Shaping a nanobody against a DUF4176 domain

The target is a DUF4176 domain-containing protein from Bacillales: MRNWFSAGLLMYVLLVGCTQKETSDTATEVGDELLPIGSVVITDIVEAEVMIYGRKQIRDDNEEVTYDYVAVPYPHGMISTDYNVFFYQDNIQEVIFKGYESDEEYEFREFLKEHFD

The starting binder is a nanobody of 125 residues: QVQLVESGGGSVQAGGSLRLSCAASGSIDDFAAVGWFRQAPGKEREGVAALFTLVEMKYYANSVKGRFTVSLDNAKNTVYLQMNSLKPEDTALYYCAARDPGSGSSNPFGGYNYWGQGTQVTVSA

This is the structural model for those sequences.
Amino acid sequence: MRNWFSAGLLMYVLLVGCTQKETSDTATEVGDELLPIGSVVITDIVEAEVMIYGRKQIRDDNEEVTYDYVAVPYPHGMISTDYNVFFYQDNIQEVIFKGYESDEEYEFREFLKEHFD
Amino acid sequence: QVQLVESGGGSVQAGGSLRLSCAASGSIDDFAAVGWFRQAPGKEREGVAALFTLVEMKYYANSVKGRFTVSLDNAKNTVYLQMNSLKPEDTALYYCAARDPGSGSSNPFGGYNYWGQGTQVTVSA
């Protein structure tokens, strides 16, 4: 409420947002850590950008295999189960955007690592 | 009443190219996906490439990535498989197949309901 009157805040935001590439920190490298949901990646299994919405997931045709990720096509989002994309960490070729990370996400990420291979 | 008809098979030397076509009697947009499968003598049928139609997504078997390309021509109601850098191990009967929306399978090579008769591809050393 009070913040929308601040000319200094607008100048700060414009200087930071307008002069910096949005992707400078989000498209850097593929690591070993599970990515947070909302991450957008390129994989070697499908020709499409995909957004991760689940982690450590079982696909309906093989209950003995746990995939690291399930994703939907970007920017389309959830269309149907036909368009779900299941893949492993090592299928990721590039991270276009890293999703939101919070203390709660980090705690859940560690839970997934401890309870799933 | 859906019919799929493959064409474009034949014999080529290793390193050659072929283009397979799959024509459908109904609109290809009515399917969730069109896929190419192959079966070599004495082997199980395997998925080669799949194209999901509403949002164009393409899958390839590891053995053909970088060499094969699946594509859709909506105006001709036809799916193509461009096969480049062919190897003797690509010798097989190639099938076009299609699956209905909502098949319940998240496997890109699963849940195919309609099958063509197949077209032979033979690659000599």

Residues are numbered sequentially along each chain, not by an antibody scheme. None of these binders has been made or tested; structures and outcomes alike are computed, and a higher score means better predicted binding.

The site combines a hydrophobic patch (V46, P73, I79, Y83, V85) with several acidic residues (D44, E47, D60, D61, D82). The binder's CDR2 covers the patch, and its K58 makes a backbone hydrogen bond with the target's E47. CDR3 reaches from target D82, where binder R99 forms a salt bridge, to the target loop from R59 to D61. Each variant is built on and compared with the working design, the best so far.

M57->I + P101->H scores below the starting design. Binder M57 lies against target V46, P73, Y83 and V85, whereas P101 only grazes target D82. The variant has no reliable pose, so its contacts are unknown. Branched isoleucine may fit the patch less well than long, flexible methionine, though the histidine could also contribute.

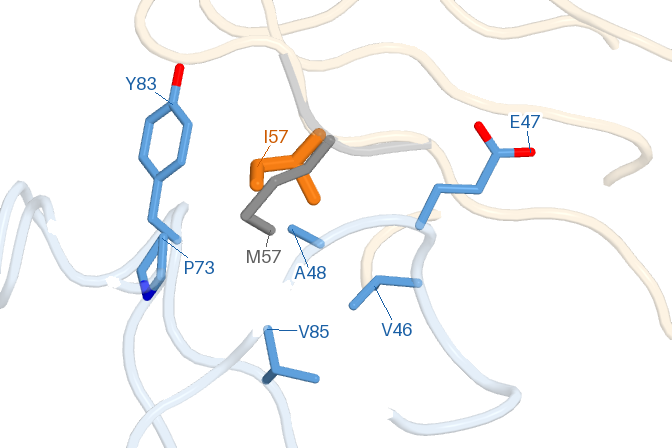
M57->I near target V46, P73, Y83 and V85, with the old side chain gray, the new one orange and target residues blue. In every panel, a dashed line is a polar contact in that particular model; a bond that most other predictions lack is treated as absent in the text.

N107->Y scores level with the working design and is not kept. In CDR3, the asparagine rests on target R59 and D61 and hydrogen-bonds to D61. Tyrosine keeps the packing without that bond, while binder S103 gains one to target D82. The bond to D61 seems dispensable, or at least replaceable.

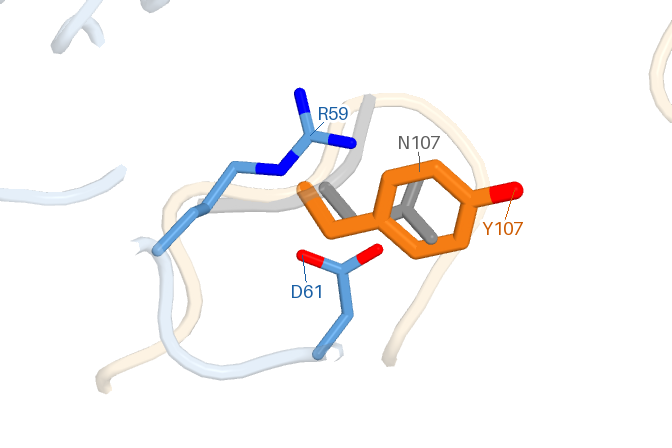
N107->Y beside target R59 and D61.

Y59->L scores below the working design. This CDR2 tyrosine sits against target V46, and with leucine the complex cannot be modelled with confidence. As the only substitution, it accounts for the drop, which suggests that hydrophobicity alone does not replace tyrosine here.

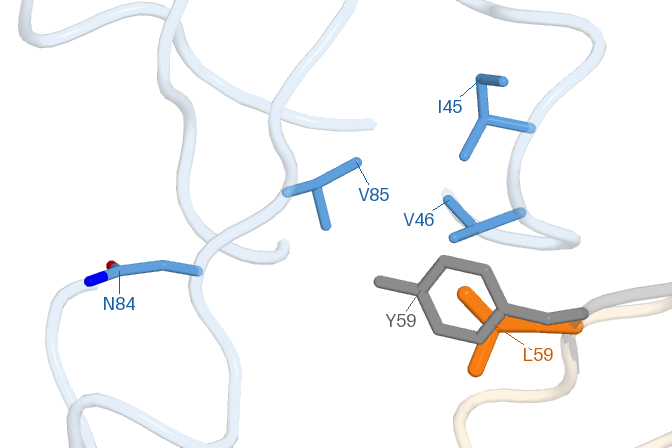
Y59->L with target I45, V46, N84 and V85.

Y59->A + P101->I + S106->R scores about the same as the working design and is set aside. Alanine hardly reaches target I45 and V46, and isoleucine stays as peripheral as proline. Binder S106 hydrogen-bonds to target D60 and T81; arginine instead bonds to the backbone of target I58 and adds Y67 to its packing on R59 and F86. Binder A32 and P108 gain contacts while F52, L54 and V55 lose some. The gains may offset the losses, so alanine is not shown to be harmless alone.

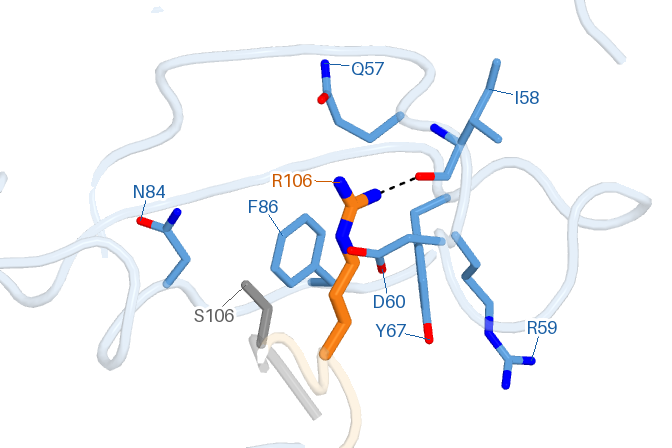
S106->R among target I58, R59, D60, Y67 and F86.

With P101->S, the score is essentially unchanged, and proline stays. Both residues only brush target D82, so this CDR3 position appears to need neither the ring nor its rigidity.

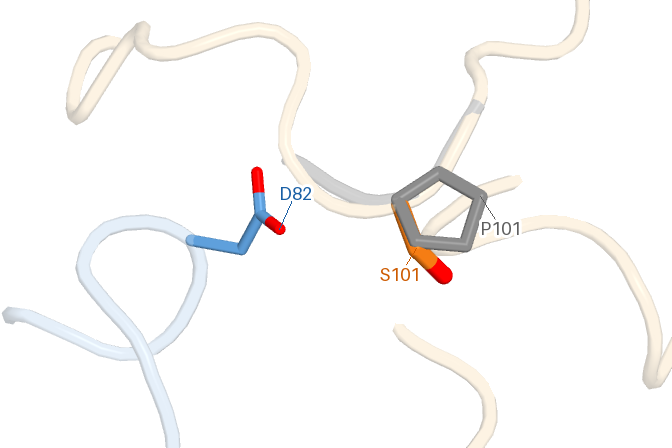
P101->S near target D82.

K58->R + Y59->F + G104->D falls far below the working design. Binder K58 pairs with target E47, Y59 rests on V46, and G104 lies at the edge of D60 and T81. No dependable pose emerges. An aspartate could be repelled by target D60, and losing glycine could strain CDR3, but the CDR2 substitutions cannot be excluded.

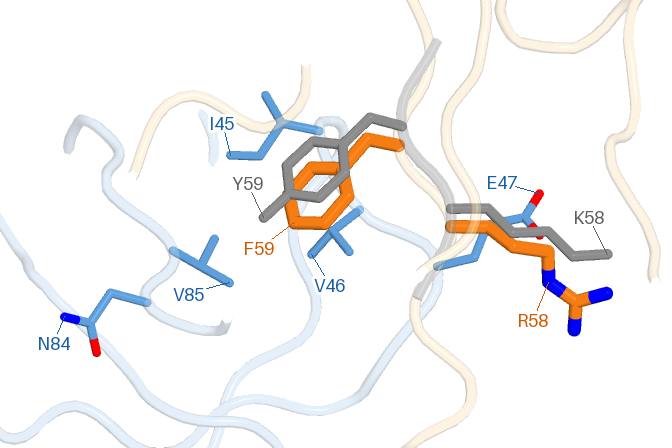
Y59->F and K58->R with target I45, V46 and E47.

F52->I + Y59->F also scores far below the working design, again with an uncertain pose. Isoleucine removes the ring that lies against target D82 and Y83, while phenylalanine removes only the hydroxyl of the residue on V46. The recurrence of Y59->F hints that this hydroxyl matters, although the substitution is never tried alone.

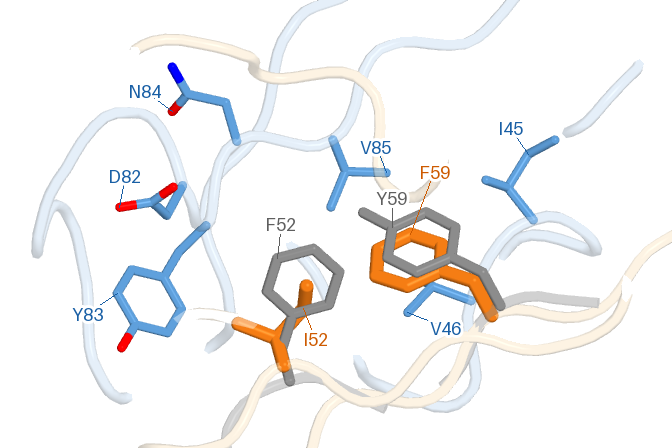
Y59->F and F52->I with target I45, V46, D82 and Y83.

A32->G + Y59->L + S103->D + S105->A scores below the working design. Leucine does reach target V46 here, but glycine in CDR1 and alanine in CDR3 give up light contacts around target D82, and the new aspartate brings a like charge near it. Binder K58 gains a salt bridge to target E47 and V55 and Y60 gain hydrogen bonds, while L54, V55 and K65 lose contacts. New polar bonds evidently do not guarantee a higher score.

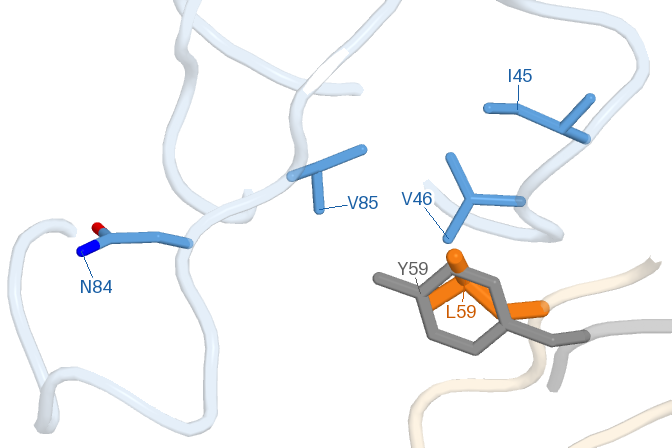
Y59->L beside target I45, V46, N84 and V85.

N107->R + P108->A ranks alongside the working design and is not adopted. Arginine packs on target R59 and D61, but loses the hydrogen bond to D61 and forms no salt bridge in its place. Alanine gives up proline's faint contact with target R59. A positive charge near an acid need not pair with it.

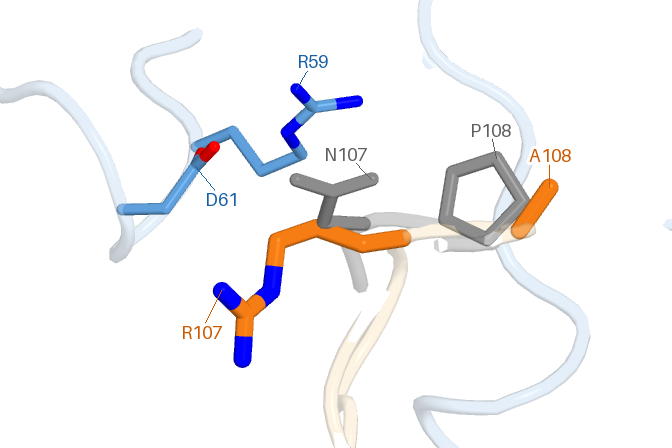
N107->R and P108->A near target R59 and D61.

G102->N + S105->T scores above the working design and replaces it. Asparagine keeps glycine's backbone hydrogen bond to target D82. Threonine bonds to target D60, which serine only skimmed. Binder S103 now bonds to D82 through both backbone and side chain, and L54 gains packing on target I79. The pair may settle CDR3 so that its hydrogen-bond donors face the acids, though their separate shares are unknown.

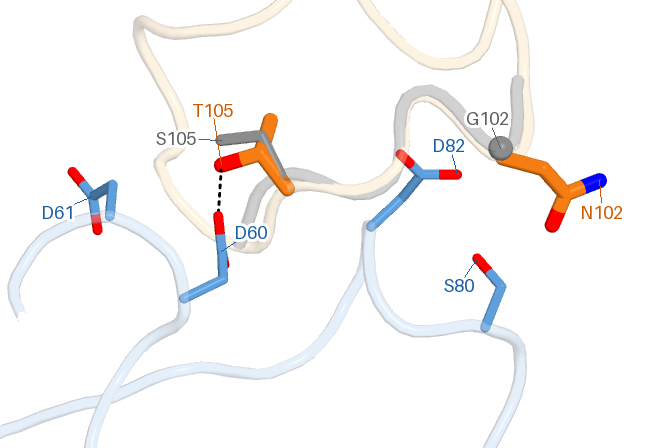
S105->T and G102->N with target D60, D61, S80 and D82.

V55->T lifts the score above that of the working design and is carried forward. In CDR2, valine contacts target P73, H76, I79 and Y83. Threonine keeps all but I79, and binder L54 loses its backbone hydrogen bond to Y83. These contacts do not explain the gain. Threonine is shaped like valine, and its hydroxyl may better suit the partly polar surroundings of H76 and Y83.

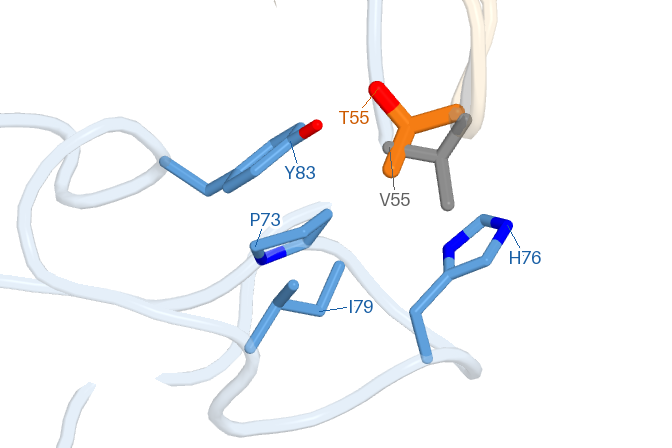
V55->T against target P73, H76, I79 and Y83.

A32->V + F52->W + T55->N + N107->Q scores far below the working design. Valine packs on target D82 and Y83, tryptophan adds a hydrogen bond to the D82 backbone, and binder L54 regains its bond to Y83. However, both N55 and M57 are now out of contact with target P73, and glutamine loses target R59 and the bond to D61. The bulkier residues near Y83 may push CDR2 off P73, but no single cause is isolated.

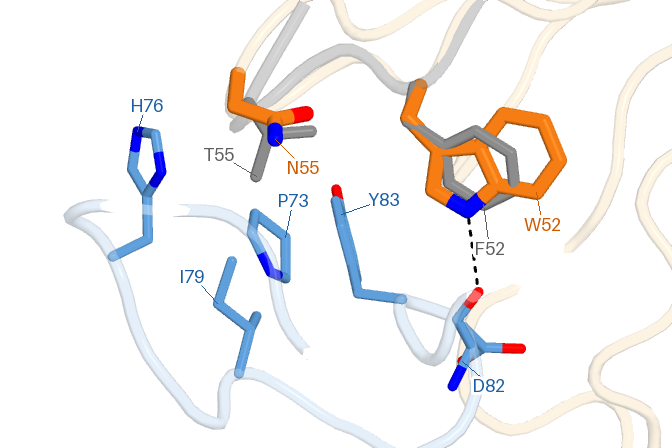
T55->N and F52->W with target P73, H76, I79, D82 and Y83.

F52->Y + P101->K + G110->L + N113->A scores above the working design and takes its place. Tyrosine keeps a ring on target Y83. In CDR3, lysine barely reaches target D82, leucine begins to touch D61, and position 113 stays clear of the target. Binder G104 gains a backbone hydrogen bond to D82, while M57 loses a contact with target A48. The added positive charge may suit this acidic surface, but the gain belongs to the group.

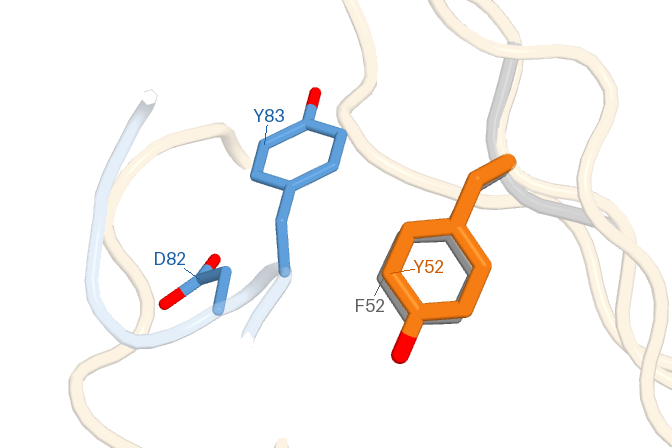
F52->Y beside target D82 and Y83.

E56->N leaves the score about where it was and is not retained. Either CDR2 residue makes only glancing contact with target E47, so there is probably little repulsion to relieve.

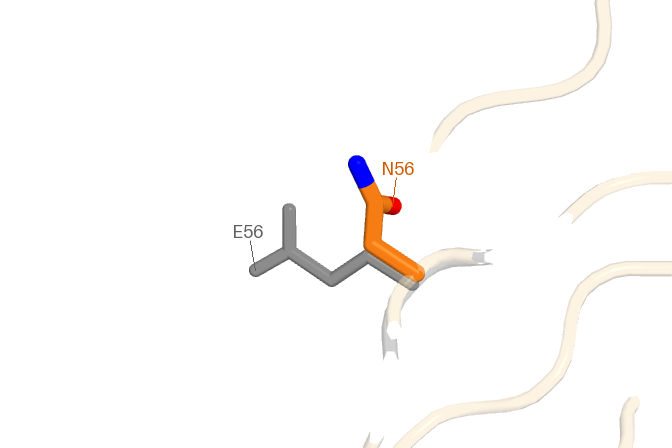
E56->N, with no target residue close enough to be drawn.

Y52->H + Y59->E + G104->E + N107->M scores far below the working design, and its pose is unresolved. It shrinks the ring on target Y83, puts a charge where tyrosine now covers target I45 and V46, and removes asparagine's bond to D61. It also places an acid at a position whose backbone bonds to target D82. Both glutamates look chemically ill suited, although all the substitutions remain suspects.

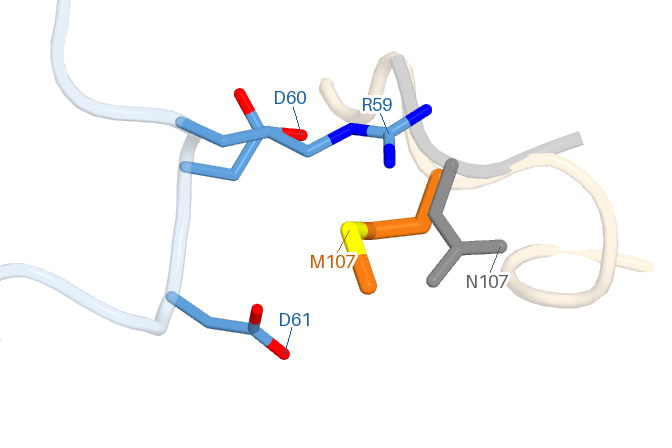
N107->M near target R59, D60 and D61.

E56->Y + Y59->N + T105->Y lands far below the working design. Position 56 stays marginal to target E47, and asparagine largely withdraws from target I45 and V46. Tyrosine at 105 loses threonine's hydrogen bond to target D60, and binder S106 loses its own. Binder Y52 and R99 gain bonds to the D82 backbone and M57 regains target A48, but these apparently cannot make up for the losses.

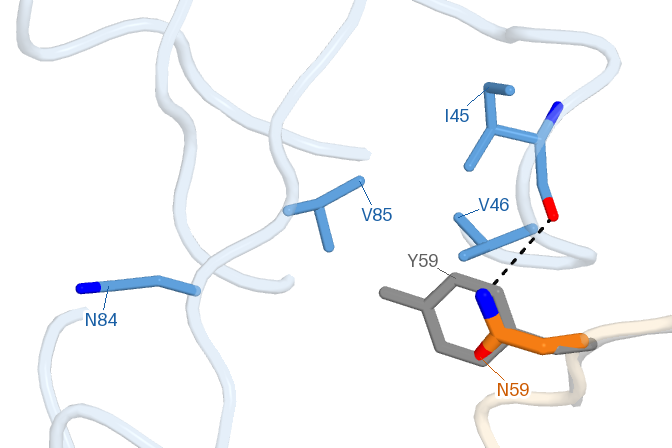
Y59->N with target I45, V46, N84 and V85.

T53->P + E56->N + D100->E scores above the working design and is kept. Position 53 has no stable target contact before or after, and positions 56 and 100 still only graze target E47 and D82. Nearby, binder A32 gains packing on D82, L54 on Y83 and M57 on A48, while G104 loses its bond to D82. The effect seems indirect, perhaps through proline stiffening CDR2. Since E56->N alone is neutral, the gain probably needs at least one of the other two.

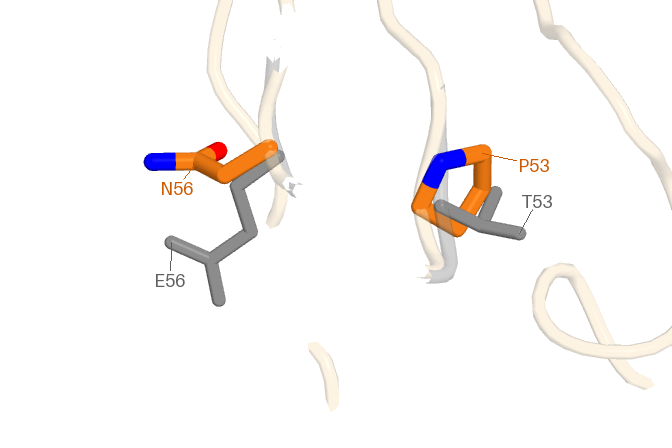
E56->N and T53->P, with no target residue near enough to be drawn.

This is the best design overall, with a confidently modelled interface and a score far above the start. It carries F52->Y + T53->P + V55->T + E56->N + D100->E + P101->K + G102->N + S105->T + G110->L + N113->A.

Its sequence is: QVQLVESGGGSVQAGGSLRLSCAASGSIDDFAAVGWFRQAPGKEREGVAALYPLTNMKYYANSVKGRFTVSLDNAKNTVYLQMNSLKPEDTALYYCAAREKNSGTSNPFLGYAYWGQGTQVTVSA

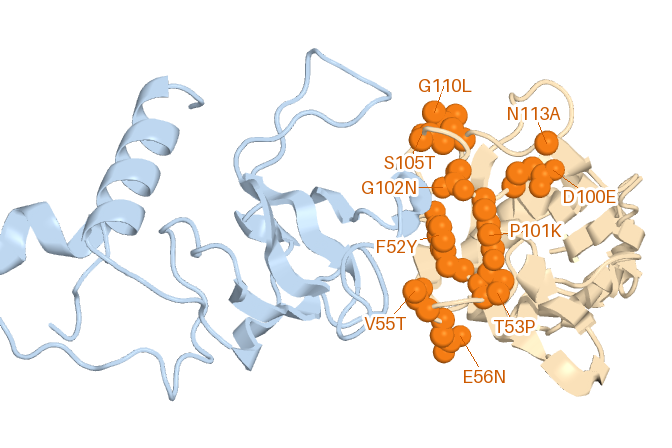
The final complex, with the target pale blue, the binder pale orange and side chains that differ from the start as orange spheres.

The predictions favor a binder whose CDR2 covers the hydrophobic patch: an aromatic ring at 52 on target Y83, leucine at 54 on I79 and Y83, flexible methionine at 57 across V46, A48, P73, Y83 and V85, and tyrosine at 59 on I45 and V46. Threonine is preferred to valine at 55, the only gain traced to a single substitution. Binder K58 keeps its backbone pairing with target E47.

Toward the acids, the predictions favor hydrogen-bond donors in CDR3. Binder R99, N102 and S103 engage target D82, while T105 and S106 hold D60. Positions 56, 101 and 107 tolerate some variety. They disfavor replacing binder Y59, since no variant that does so scores higher. On the weaker evidence of combined substitutions, they also argue against acids at 103 or 104, a large ring at 105, and changes that draw CDR2 away from target P73.